# Varying an antibody Fv against a DUF3006 domain-containing protein

The target is a DUF3006 domain-containing protein from Bacillota: MGKYGWDSKIGDLLADERCVAVFKEILPAALESPLLKLVKGKPVGVVLDSQKKIPQEKRDALKAALEAIE

The starting Fv, with each chain numbered sequentially: VH: QVQLVQSGAEVKKPGASVKVSCKASGYDFTLYDMNWMRQAPGQGLEWMGWIKPSSGQTKYADKFQGRVTFTLDTSISTAYMELSRLRSDDTAVYYCARAAIFTDELRYWGQGTLVTVSS VL: DVVMTQSPLSLPVTLGQPASISCRSSQSLVDSDGDNYLHWYLQKPGQSPQLLIYKASTRFSGVPDRFSGSGSGTDFTLKISRVEAEDVGVYYCMQSLQLPYTFGQGTKLEIK

All structures and binding outcomes here are computed estimates, and none has been measured.

## Light p.Asp31Tyr

Can you tell me whether predicted binding gets worse or better with light p.Asp31Tyr? Far worse, most likely, so the start remains the running best. Light Asp31, in CDR-L1, forms a salt bridge with target Lys40. The tyrosine variant cannot be placed reliably on the target, so we can only infer that a bulky, neutral ring is a poor substitute for that charge.

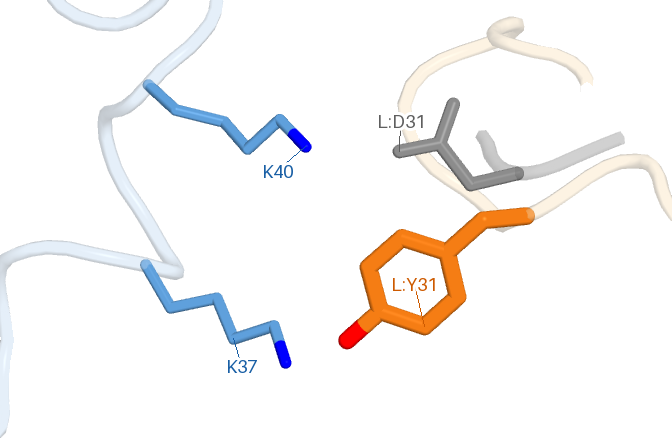
Light p.Asp31Tyr, with the old side chain gray, the new one orange, and target Lys37 and Lys40 blue. In every panel, a dashed line is a polar contact in that particular model; the description keeps to bonds found in a majority of the models.

## Heavy p.Arg107Ser

Might heavy p.Arg107Ser be expected to bind more poorly? Yes, far poorer binding is expected, and we keep arginine. From CDR-H3, heavy Arg107 hydrogen-bonds to the backbone of target Ala15, in a helix. Serine is probably too short to reach it, though this variant yields no dependable structure to check.

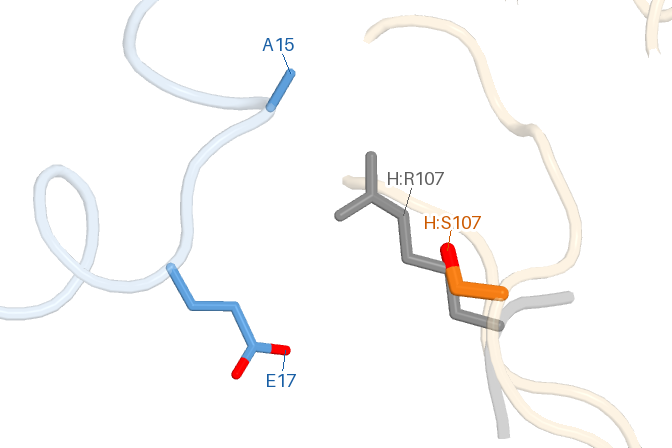
Heavy p.Arg107Ser beside target Ala15 and Glu17.

## Heavy p.Arg98Gln

Does heavy p.Arg98Gln hurt predicted binding? Yes, severely, and the start stays ahead. Heavy Arg98, at the base of CDR-H3, makes a salt bridge with target Glu17. Glutamine can donate hydrogen bonds but has no positive charge, which may be why no convincing binding arrangement emerges.

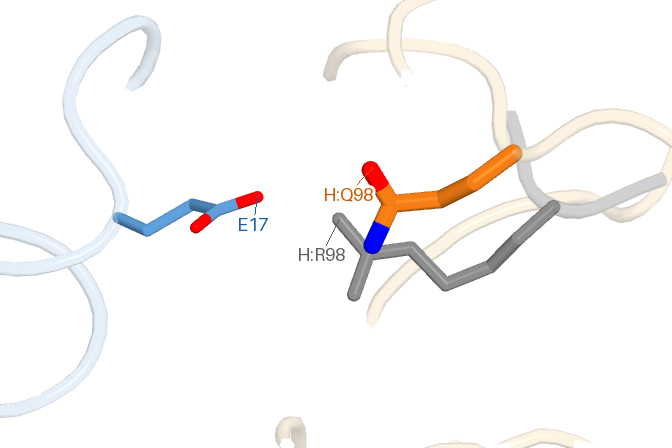
Heavy p.Arg98Gln with target Glu17.

## Heavy p.Leu31Thr

Should heavy p.Leu31Thr be considered a gain-of-binding mutation? Yes, the predicted gain is large, and this becomes the running best. Both leucine and threonine at this CDR-H1 position only graze target Val20, Lys24 and Leu31.

The differences lie elsewhere. Heavy Thr30 gains a hydrogen bond to target Lys24, heavy Tyr32 settles against target Val20, and heavy Arg107 adds a salt bridge to target Glu17, while heavy Asp28 loses its bridge to target Lys24. A smaller, uncharged side chain plausibly lets the surrounding residues fit more closely.

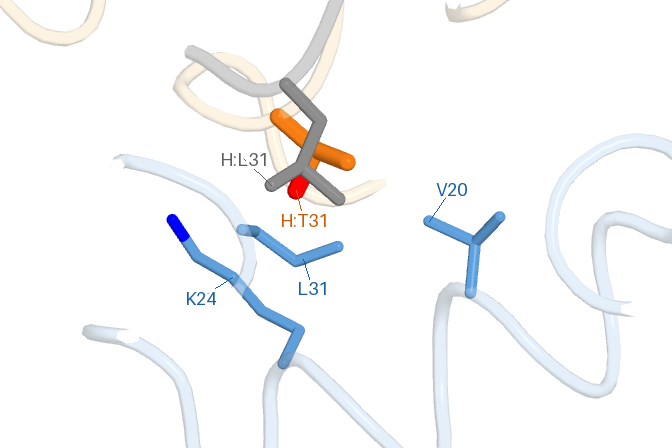
Heavy p.Leu31Thr near target Val20, Lys24 and Leu31.

## Heavy p.Tyr32Gly

What would you say heavy p.Tyr32Gly does to the interaction? It is predicted to loosen it greatly, so tyrosine stays. In the running best, this CDR-H1 ring rests on target Val20. Glycine removes that nonpolar surface and makes the loop more flexible. Either could matter, but the resulting complex is too uncertain to tell.

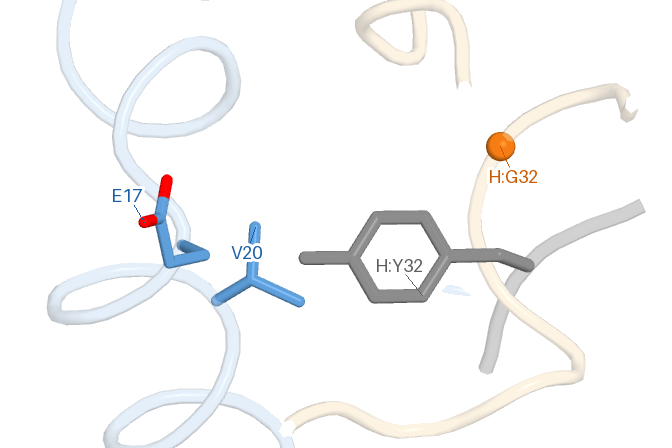
Heavy p.Tyr32Gly with target Glu17 and Val20.

## Heavy p.Phe102Val

Is predicted binding worse or better with heavy p.Phe102Val? Better, most likely, and the mutation joins heavy Thr31 in the running best. Phenylalanine at this CDR-H3 position spreads across target Ile10, Gly11, Leu14, Leu36, Lys37 and Lys40. Valine keeps only target Leu36, Lys37 and Lys40, while heavy Ser54 in CDR-H2 gains a hydrogen bond to target Glu32.

Touching more of the target is therefore no guarantee of a better design. A compact hydrophobic group may suit the leucine and the lysines' hydrocarbon stems while allowing another loop to approach.

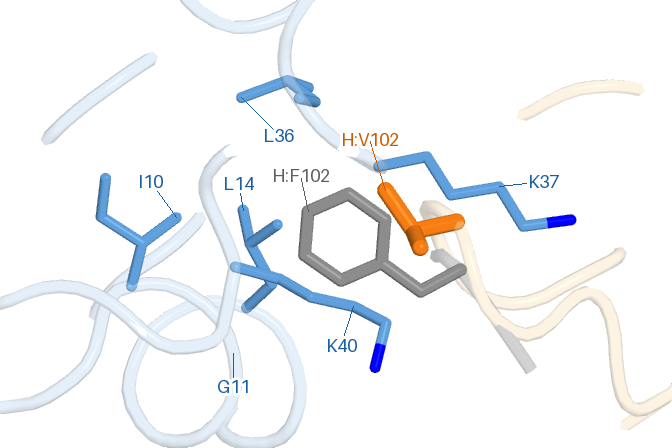
Heavy p.Phe102Val among target Ile10, Gly11, Leu14, Leu36, Lys37 and Lys40.

## Light p.Leu97Tyr

Might we expect light p.Leu97Tyr to bind more poorly? No, it is predicted to bind better, and we carry it forward. In CDR-L3, leucine and tyrosine alike just brush target Lys37, and nothing changes elsewhere. The contacts do not explain this improvement.

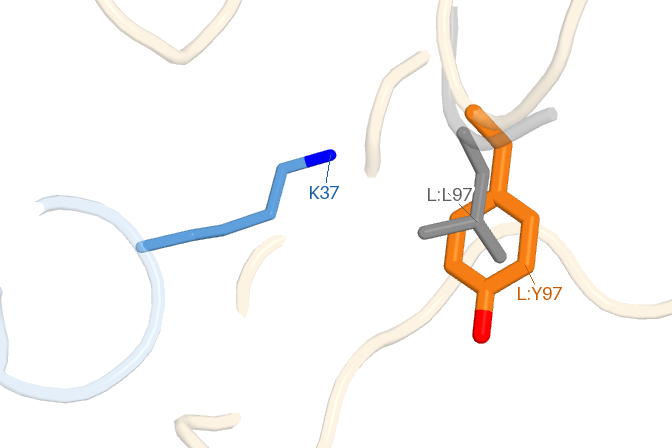
Light p.Leu97Tyr near target Lys37.

## Heavy p.Asp28Asn

Does heavy p.Asp28Asn hurt binding? No, computed binding is essentially unchanged, and the running best keeps aspartate. Both side chains lie against target Lys24 from CDR-H1. The salt bridge here disappears when heavy Thr31 comes in, so a neutral residue of similar shape presumably serves equally well.

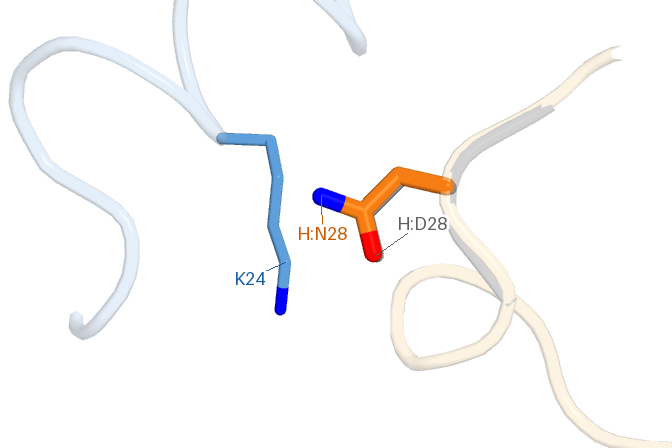
Heavy p.Asp28Asn beside target Lys24.

## Heavy p.Ile101Val

Should we count heavy p.Ile101Val as a gain in binding? No, the prediction is neutral, and isoleucine stays. Heavy Ile101 in CDR-H3 covers target Leu14 and Val20, whereas the shorter valine retains only Val20. Heavy Val102 picks up target Leu14 but leaves target Leu36 and Lys37. Light Tyr37 also leaves that lysine, which gains a salt bridge from heavy Asp104. The gains and losses of this step appear to cancel.

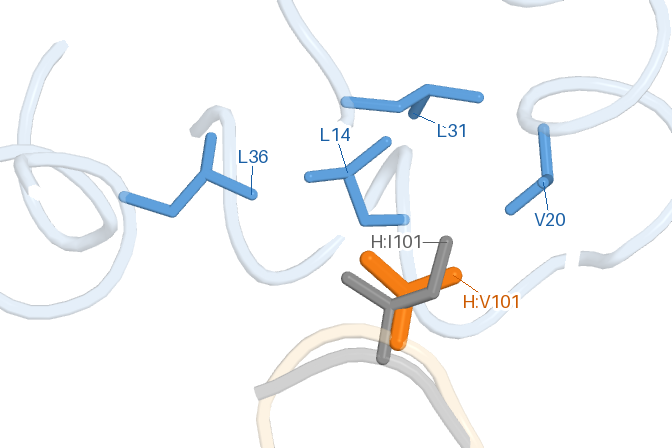
Heavy p.Ile101Val with target Leu14, Val20, Leu31 and Leu36.

## Heavy p.Thr31Asp

Can you tell which way binding moves with heavy p.Thr31Asp? It is predicted to get far worse, so we retain threonine. Where threonine makes only glancing contact, aspartate forms a salt bridge with target Lys24. Heavy Asp28 trades its packing on that lysine for a salt bridge too, and heavy Asp104 pairs with target Lys37.

However, heavy Tyr32 comes off target Val20, and heavy Val102 off target Lys37. Charged groups must shed water to pair, and these new pairs probably cannot repay the lost packing. Of leucine, threonine and aspartate, the small, neutral option fares best.

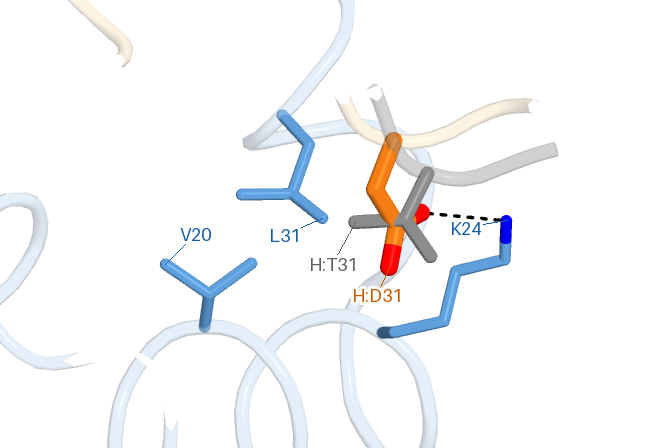
Heavy p.Thr31Asp near target Val20, Lys24 and Leu31.

## Light p.Asp33Pro

What does light p.Asp33Pro do to the modelled interaction? It loosens it, and the running best stands. This CDR-L1 aspartate forms a salt bridge with target Lys40, while proline merely leans on the lysine. Light Asp35 gains packing and light Tyr37 a hydrogen bond there, but heavy Val102 loses its contact with the same residue. The new contacts seem insufficient to replace the charge, and proline may also constrain the loop.

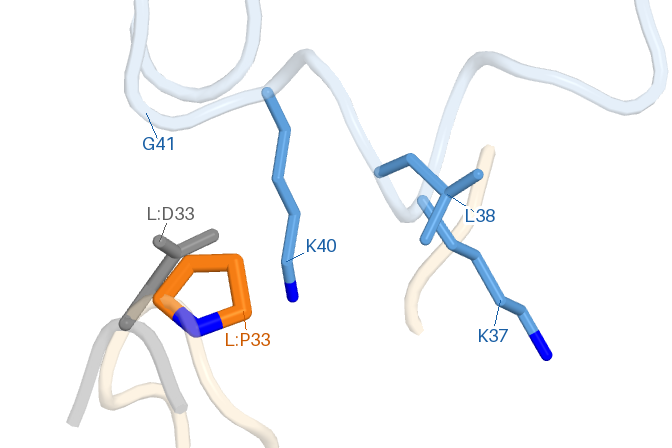
Light p.Asp33Pro with target Lys37, Leu38, Lys40 and Gly41.

## Light p.Asp35Glu

Would you expect poorer binding from light p.Asp35Glu? Yes, much poorer binding is predicted, and aspartate stays. Light Asp35 in CDR-L1 pairs with target Lys40. Glutamate, one methylene longer, pairs with target Lys9 instead and sits near the like charge of target Asp12.

Heavy Asp104 gains a bridge to target Lys37, and light Asp33 and Tyr37 add contacts with target Lys40. Yet heavy Val102 and light Tyr37 lose their packing on target Lys37, as does heavy Asp28 on target Lys24. Repulsion and a disturbed fit are likely causes, so conserving charge is not always enough.

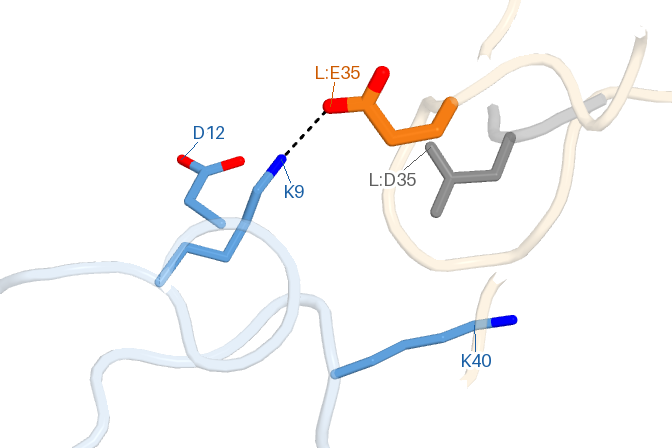
Light p.Asp35Glu among target Lys9, Asp12 and Lys40.

## Light p.Thr58Ile

Does light p.Thr58Ile harm binding? No, predicted binding is about the same, and the mutation is not kept. Neither polar threonine nor hydrophobic isoleucine makes lasting contact with the target from this CDR-L2 position, which fits the result.

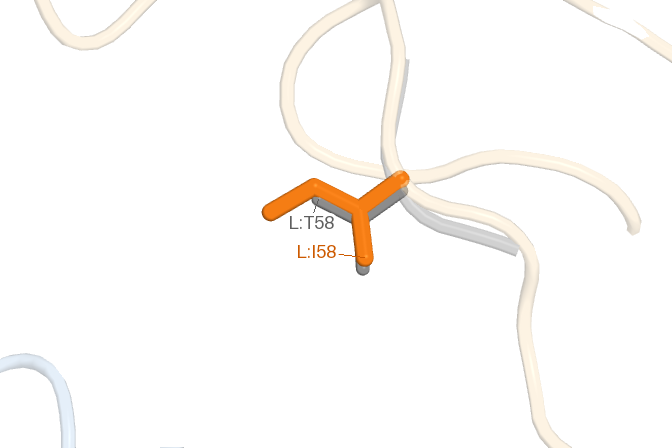
Light p.Thr58Ile, with no target residue near enough to draw.

## Heavy p.Arg107Asn

Is heavy p.Arg107Asn a gain-of-binding mutation? No, a large loss is predicted, and we keep the running best. By this step, heavy Arg107 holds both the backbone of target Ala15 and the charge of target Glu17. Asparagine engages neither steadily. Heavy Tyr108 also loses its hydrogen bond and packing with target Glu17, and heavy Tyr32 leaves target Val20. Together with the serine result, this suggests that a short polar residue cannot replace arginine's reach and charged tip.

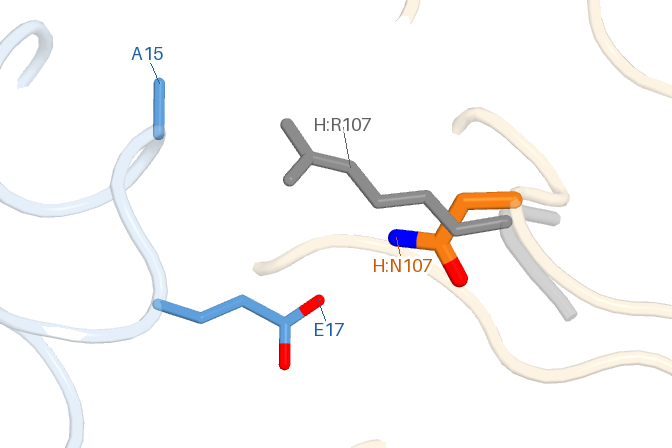
Heavy p.Arg107Asn beside target Ala15 and Glu17.

## Heavy p.Asp33Asn

What would you say heavy p.Asp33Asn does to the interaction? Nothing notable: it is predicted to hold, and the running best is unchanged. Neither residue at this CDR-H1 position consistently meets the target, so its charge seems to matter little.

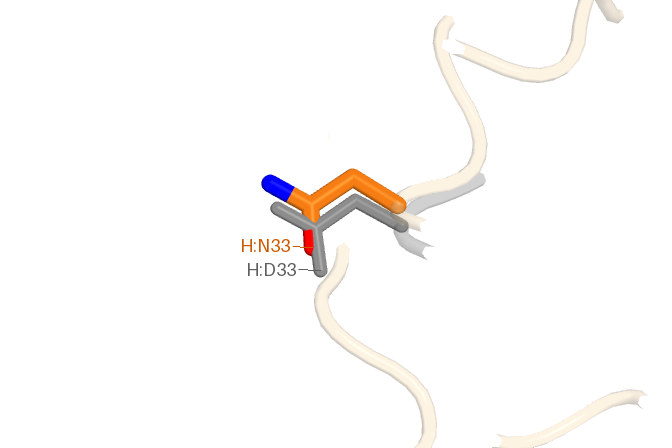
Heavy p.Asp33Asn, with no target residue within drawing range.

## Light p.Tyr97Phe

Can you tell me whether predicted binding gets worse or better with light p.Tyr97Phe? Most likely neither, so tyrosine stays. Removing the hydroxyl ends the faint CDR-L3 contact with target Lys37 at no evident cost. Tyrosine's advantage over leucine may therefore come from its ring, although the contacts do not show how.

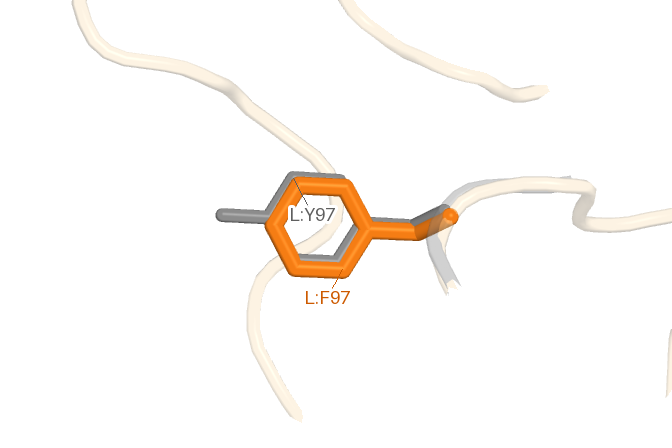
Light p.Tyr97Phe, with no target residue close enough to show.

## What the target wants from a binder

The overall best, predicted to bind far better than the start, carries heavy p.Leu31Thr + heavy p.Phe102Val + light p.Leu97Tyr: VH: QVQLVQSGAEVKKPGASVKVSCKASGYDFTTYDMNWMRQAPGQGLEWMGWIKPSSGQTKYADKFQGRVTFTLDTSISTAYMELSRLRSDDTAVYYCARAAIVTDELRYWGQGTLVTVSS VL: DVVMTQSPLSLPVTLGQPASISCRSSQSLVDSDGDNYLHWYLQKPGQSPQLLIYKASTRFSGVPDRFSGSGSGTDFTLKISRVEAEDVGVYYCMQSYQLPYTFGQGTKLEIK

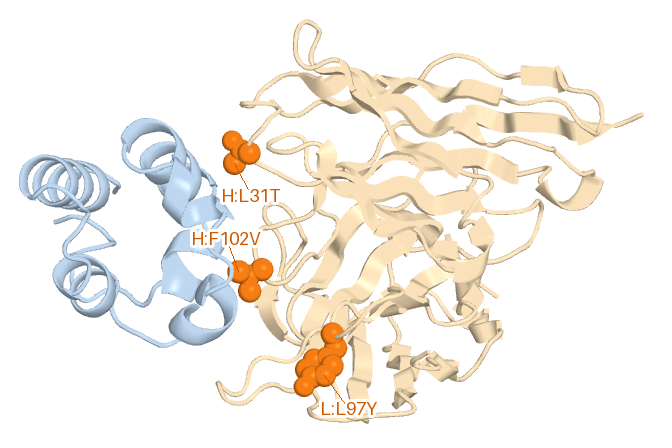
The whole final complex, with the target pale blue, the binder pale orange, and side chains that differ from the start as orange spheres.

The predictions favor complementary charges at specific sites. Heavy Arg98 and Arg107 meet target Glu17, supported by heavy Tyr108, while light Asp31, Asp33 and Asp35 gather around target Lys40. Packing comes from heavy Tyr32 on target Val20, isoleucine or valine at heavy 101, and a compact valine at heavy 102. A small, neutral residue is preferred at heavy 31, and an aromatic one at light 97.

Heavy 28, heavy 33 and light 58 tolerate the substitutions tried. The predictions argue against replacing the arginines with shorter neutral residues, stripping the side chain from heavy Tyr32, removing the charge at light 31 or 33, lengthening light Asp35, or adding salt bridges at the expense of packing.